# A minibinder on the arginine-rich face of a helix-turn-helix regulator

The surface covered by this binder runs from a helical region of the target onto a pair of strands and the loop between them. It is rich in arginine, with aromatic and acidic side chains set among the positive charges. The target is a helix-turn-helix transcriptional regulator from Hymenobacter, and the binder is a 70-residue minibinder.

Target sequence: MSEPTPPTLAAQFAQRLLERDAPPPPPSQELEAVLDRIQAWLLPPGGTRDTRTHRRQARMLVALMQHPERSTEQLTAASGLEWRAGSRMSLVLFERGLTHRERRGRYFYHRLTRAAEDALLLVVAG

Starting binder sequence: HRLSLKNLAFILDLMLSYGVDVDQFFLDDDDEDEKLQESVDYEKLRVGLGEFVEKHPDEDAIEVYNELVQ

Computed backbone of the complex, before any changes:
Amino acid sequence: MSEPTPPTLAAQFAQRLLERDAPPPPPSQELEAVLDRIQAWLLPPGGTRDTRTHRRQARMLVALMQHPERSTEQLTAASGLEWRAGSRMSLVLFERGLTHRERRGRYFYHRLTRAAEDALLLVVAG
Amino acid sequence: HRLSLKNLAFILDLMLSYGVDVDQFFLDDDDEDEKLQESVDYEKLRVGLGEFVEKHPDEDAIEVYNELVQ
Repeated sequence: MSEPTPPTLAAQFAQRLLERDAPPPPPSQELEAVLDRIQAWLLPPGGTRDTRTHRRQARMLVALMQHPERSTEQLTAASGLEWRAGSRMSLVLFERGLTHRERRGRYFYHRLTRAAEDALLLVVAG
Repeated sequence: HRLSLKNLAFILDLMLSYGVDVDQFFLDDDDEDEKLQESVDYEKLRVGLGEFVEKHPDEDAIEVYNELVQ
């Protein structure tokens, strides 16, 4: 087995400059990485409080990205929350303007707003 | 005195649609993992829902109110 040839100083310098100027790699599309980006997007600038709550909001938003319409029950289940947390969290998303709500009988169905769809596409795709 | 999960979720969602501050109906215990039916102050909800149905005589809301006060 041959050992790799050590690069010259010129090659090392050129490689460093190429890496400096290279476009960043595409962002990961694994679920936890997507949730990290959505969670960061949900926080106000400089805000770090209550990141657990924003993680739960991110899980609900992913659920609505995976299926265009979900009942309150379906959102709660998809986010892994008990009913109290899920019901309250769905109302928070509505109050933030991230979802629309439509009544059908004694059920409410949720969809992303157009603004939320546009923003989340950019956040997820990078 | 207590509501089914379906009816409770429905009435909270409906009241929110009319701009009611529904957070007033929850107990101060903010355990996010607690069941919804366990987290509600039903005395406050009864008063608030009674006022709501007087202003907005929604047939389903009235039926839920009647269930709550039985």

The target's helices present T72, E73, W83, R84, S87, R88 and L91. Its strands carry R101, R103, Y107, F108 and H110, with G105 and R106 in the connecting loop. Helix 1 of the binder lies across both regions.

All structures and binding outcomes described here are computational estimates, and none has been measured. Each mutant is made from the running best, initially the starting design, and compared with it.

## The target's strands and the binder's helix 2

D58Y replaces a binder loop aspartate that forms a salt bridge with target R103. The mutation is predicted to weaken binding. The mutant cannot be placed reliably on the target, so its contacts are unknown, but the loss of a charge pair is a plausible cause.

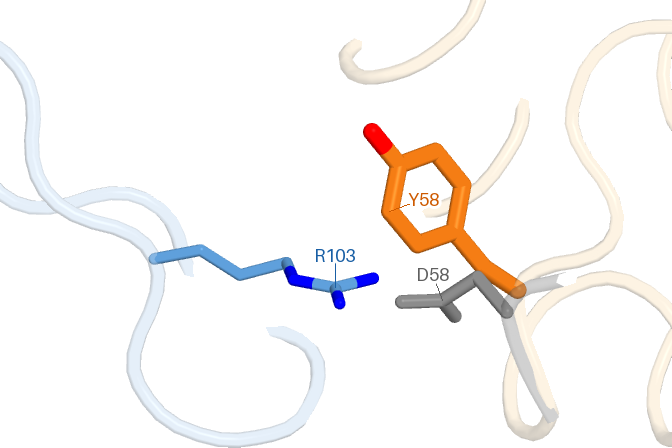
D58Y beside target R103, with the old side chain in gray, the new one in orange and the target in blue. Throughout, dashed lines are the polar contacts of just the one model drawn; only those that persist from model to model count as bonds in the text.

F10D+L36M alters two hydrophobic binder residues: F10 in helix 1 rests against target R103, R106 and F108, and L36 in helix 2 against target W83 and R84. Computed binding goes down sharply, and no dependable pose emerges. An aromatic ring can lie along arginine side chains and cover surface that a short carboxylate cannot, although either mutation could be responsible here.

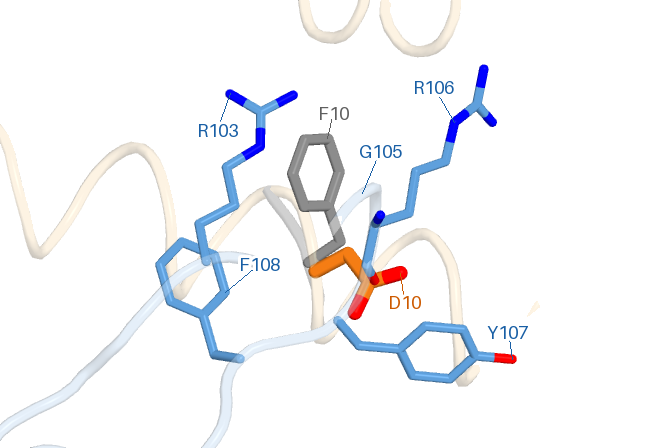
F10D, laid onto the earlier design's pose, with target R103, R106 and F108.

K6M+F10D combines the same replacement of F10 with a change at binder K6, which lies against target R106 and Y107 from helix 1. Predicted affinity is much lower, and the binding geometry is uncertain. Suspicion falls on the shared F10D, though it is not tested alone. A negative charge near arginines may be a poor exchange for a ring.

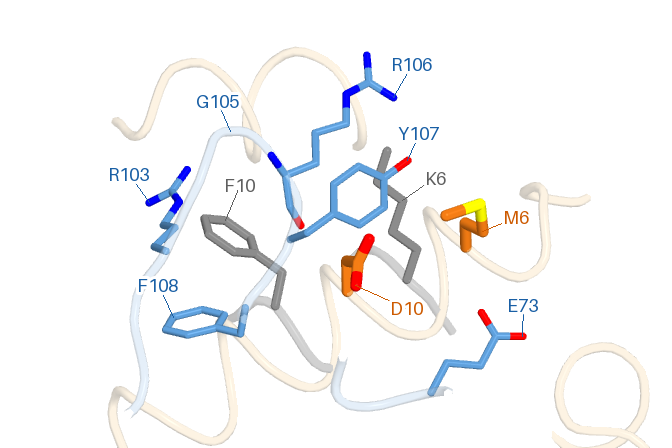
K6M+F10D with target E73, R103, R106, Y107 and F108.

L36E puts a carboxylate in place of the helix 2 leucine that touches target W83 and R84. It is predicted to be roughly neutral and is not carried forward. The binder shifts, E36 only grazes target E82, and binder D30 loses its salt bridge to target R84. The leucine's packing therefore seems dispensable in this design.

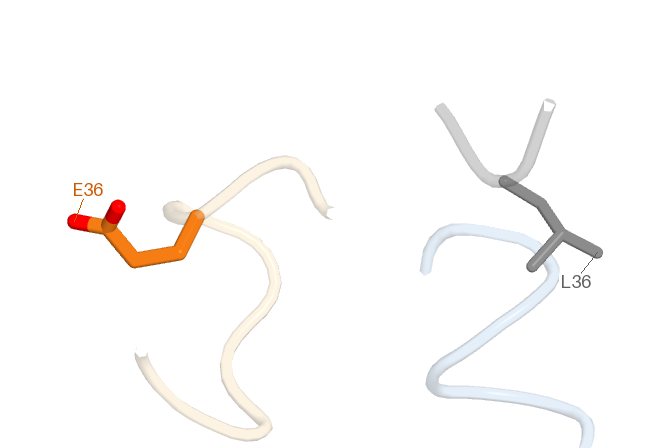
L36E, with the old binder laid onto the new pose.

F10Q+S17M changes two helix 1 residues: the phenylalanine against target R103, R106 and F108, and a serine in marginal contact with target R101 and F108. The pair is predicted to impair binding severely. There is no trustworthy pose to interpret, and S17M may contribute. Still, all three mutants lacking F10 share a large predicted loss, which suggests that polar side chains cannot stand in for the ring.

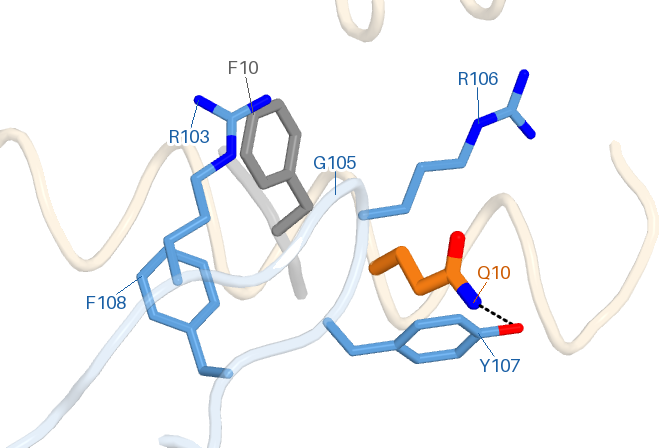
F10Q with target R103, R106, Y107 and F108.

## Helix 1 against target T72, E73 and R101

D13E adds one methylene to a helix 1 side chain. The aspartate hydrogen bonds to target T72, contacts F108, and engages R101 through packing, a salt bridge and a backbone hydrogen bond. The mutation is predicted to strengthen binding greatly, and this mutant becomes the running best.

E13 keeps the T72 hydrogen bond, the R101 salt bridge and the F108 contact. It gives up the other R101 contacts and now packs against T72. The longer side chain probably lets the carboxylate meet its partners with better geometry.

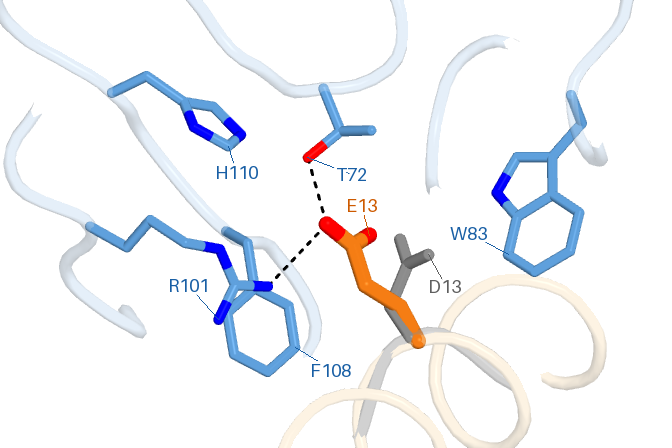
D13E, with the old binder laid onto the new pose, among target T72, W83, R101, F108 and H110.

E13F exchanges that glutamate, with its links to target T72, R101 and F108, for an aromatic residue. Computed binding goes down steeply. In a shifted pose, F13 lies against target L91, R101, F108 and H110, but the hydrogen bond and salt bridge are gone. Nonpolar packing apparently cannot compensate for them.

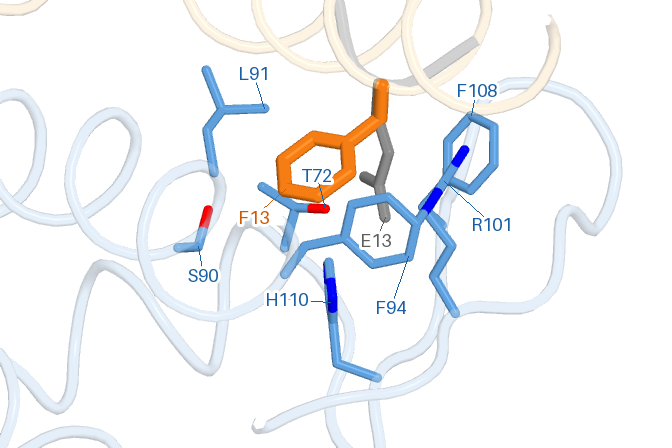
E13F, with the old binder laid onto the new pose, among target T72, L91, R101, F108 and H110.

A9K lies one helical turn away, where the binder's alanine touches target W83. Predicted affinity is higher, and A9K joins D13E in the running best. K9 retains the W83 contact and forms a salt bridge with target E73, while binder F10 loses contact with target F108. Lysine likely suits the site because its hydrocarbon stem can rest on the indole while its charged tip reaches the acid.

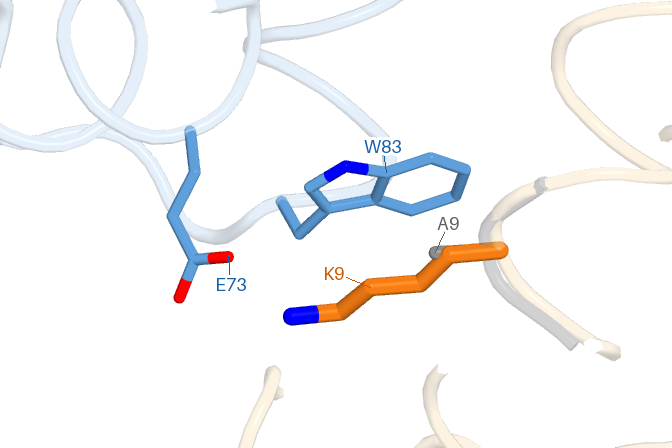
A9K with target E73 and W83.

K9L substitutes a branched hydrophobic side chain for the lysine spanning target W83 and E73. It is predicted to be strongly deleterious. L9 still touches W83 but cannot pair with E73. Elsewhere, binder E13 loses a contact with W83 and binder L16 gains one with target S87. The missing salt bridge probably accounts for part of the loss.

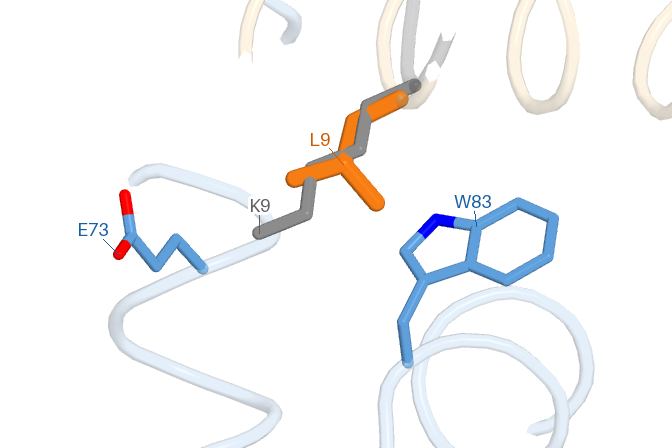
K9L with target E73 and W83.

K9R offers a different cation to the lysine's partners, target E73 and W83. Computed binding is essentially unchanged, and the running best keeps K9. Arginine reproduces both the salt bridge and the packing, which suggests that a positive charge on a long stem matters more than the particular head group.

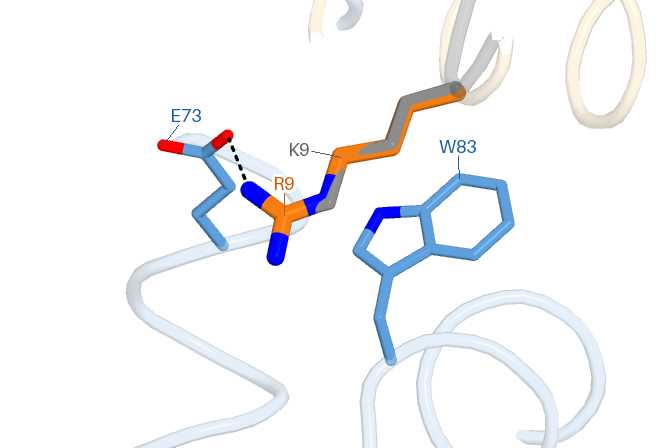
K9R with target E73 and W83.

K9S places a small polar residue where lysine meets target E73 and W83. The mutation is predicted to impair binding. S9 touches W83 with no bridge to E73, and binder E13 again loses its W83 contact. Binder F10 and L16 gain packing against target F108 and S87, respectively, and binder D21 pairs with target R88, but these additions seem insufficient to replace the charge at position 9.

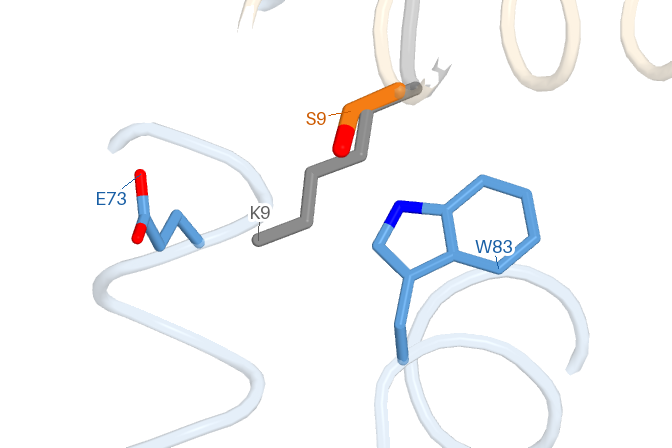
K9S with target E73 and W83.

## Around target W83, R84 and R106

D30P+E32N removes two acids from the binder loop preceding helix 2. In the running best, D30 has no persistent target partner and E32 only brushes target E82. The pair is predicted to improve binding, and both mutations are carried forward with A9K and D13E.

P30 packs against target R84, while N32 stays at the fringe of E82. Binder V22 also meets R84, K9 gains a backbone hydrogen bond with target W83, and L16 moves from target R88 to S87. Binder K6 and L14 lose their respective contacts with target R106 and F108. Proline may restrain the loop in a useful shape, but the effects of the two mutations are not separated here.

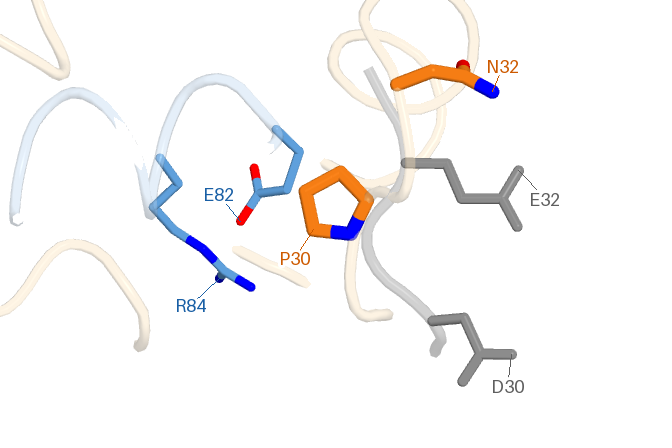
D30P+E32N, with the old binder laid onto the new pose, beside target E82 and R84.

K9M puts a long, flexible, uncharged side chain in place of the lysine, which now pairs with target E73 and both packs and hydrogen bonds with W83. Predicted affinity is lower. M9 touches both residues but makes neither polar interaction. Binder L14 and L16 gain packing, while V22, D29 and P30 lose their hold on target R84.

As with leucine and serine, the absent positive charge is the likely cause. The contacts do not explain why leucine fares worst of the three.

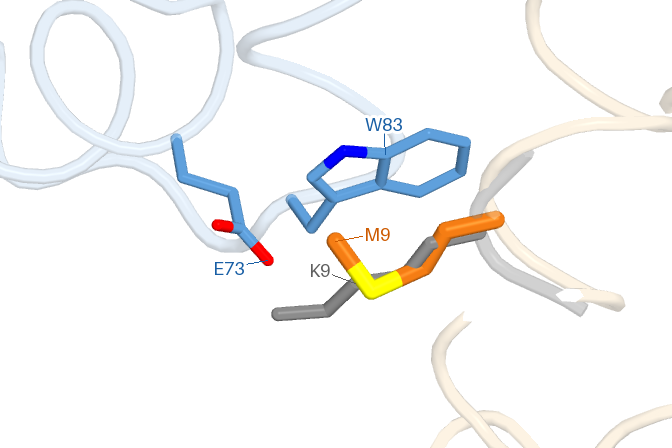
K9M with target E73 and W83.

L36F+D60M enlarges the helix 2 leucine on target W83 and replaces a helix 4 aspartate that forms salt bridges with target R103 and R106. Together they are predicted to weaken binding greatly. F36 still contacts W83, whereas M60 touches only target G105, and binder P30 loses contact with target R84. Because position 36 tolerates glutamate in the starting design, the lost salt bridges are the likelier cause, though a cost from the bulkier ring is not excluded.

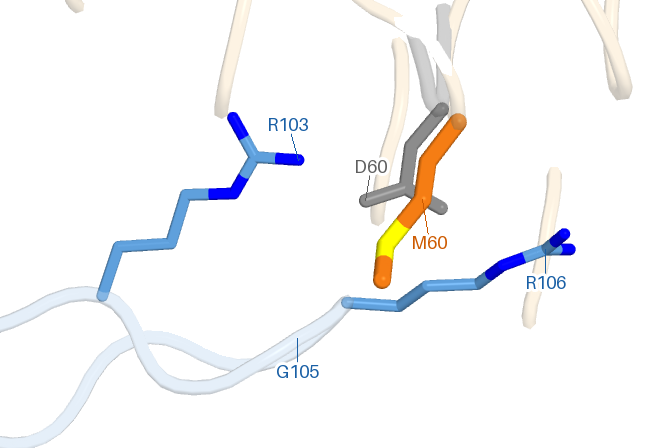
D60M with target R103, G105 and R106.

## The middle of helix 1 and the following loop

E13K reverses the charge of the binder residue that bonds with target T72 and R101 and lies against W83 and F108. Predicted affinity is far lower. K13 keeps the W83 contact but pairs with target E73, while binder K9 loses both its E73 salt bridge and its W83 hydrogen bond. The reversal appears to cost twice, by abandoning T72 and R101 and by taking a neighbor's partner.

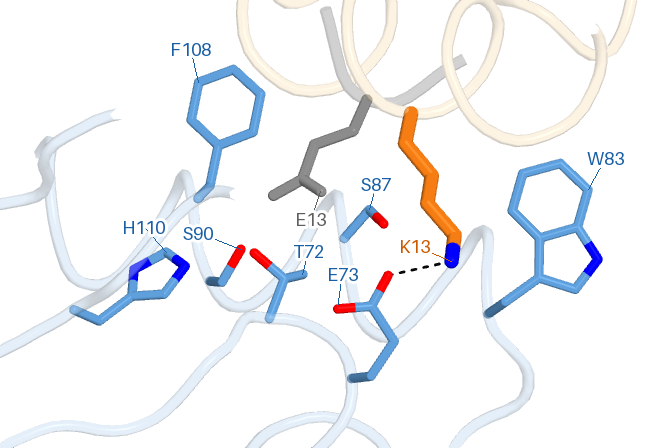
E13K with target T72, E73, W83 and F108.

P30N replaces the binder loop proline that rests on target R84. The change is predicted to be about neutral, and the running best retains P30. N30 makes only glancing contact with R84, and the contacts exchanged elsewhere with D30P+E32N revert. This argues against a special role for proline or for those contacts. The earlier gain may instead come from removing one or both acids.

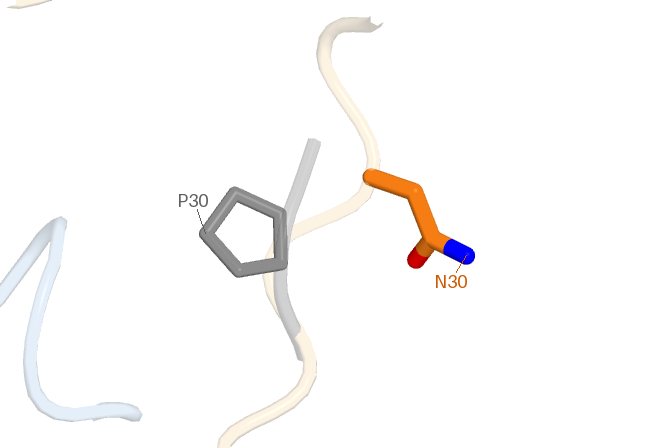
P30N, with the old binder laid onto the new pose.

E13Q+D23A neutralizes two binder acids: E13, the partner of target T72 and R101, and loop residue D23, which forms salt bridges with target R84 and R88. The combination is predicted to be highly deleterious. Q13 still packs against target T72, W83 and F108, but it hydrogen bonds to S87 instead of T72 and has no salt bridge. A23 scarcely reaches R84, and binder S17 loses a hydrogen bond to target R101. Lost charge pairing is the probable cause, with each mutation's share unresolved.

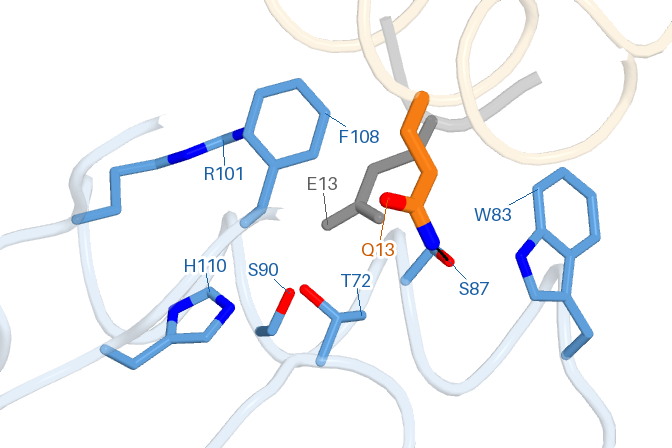
E13Q with target T72, W83, S87, R101 and F108.

## The interface as a whole

The best design overall is A9K+D13E+D30P+E32N. Its predicted affinity is much higher than that of the starting design, and its interface is modelled with confidence.

Final binder sequence: HRLSLKNLKFILELMLSYGVDVDQFFLDDPDNDEKLQESVDYEKLRVGLGEFVEKHPDEDAIEVYNELVQ

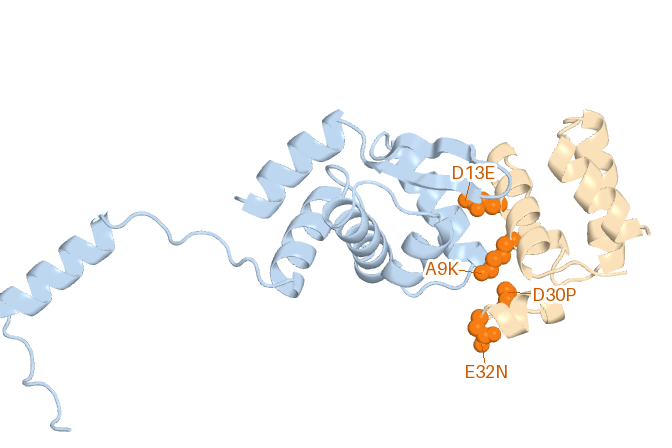
The final complex, with the target in pale blue, the binder in pale orange and the side chains of A9K+D13E+D30P+E32N as orange spheres.

The predictions favor a binder whose helix 1 presents two opposite charges on long side chains. Position 13 calls for glutamate, which reaches target T72 and R101 and is strongly preferred to aspartate, phenylalanine or lysine. Position 9 calls for lysine or arginine, which can lie on target W83 and pair with E73, and alanine, serine, leucine and methionine all give weaker predicted binding. Phenylalanine at position 10, against target R103 and R106, appears worth keeping, although that evidence comes only from double mutants.

Around this helix, the predictions favor acids that meet target arginines: binder D58 with R103 and, less certainly, D60 with R103 and R106 and D23 with R84 and R88. Binder positions 30 and 36 allow some variation, and the loop does better with positions 30 and 32 both uncharged, so negative charge seems useful mainly where it has a steady partner. The changes to avoid are those that trade such a salt bridge for hydrophobic contact, make position 10 polar, or set a second cation in competition for target E73.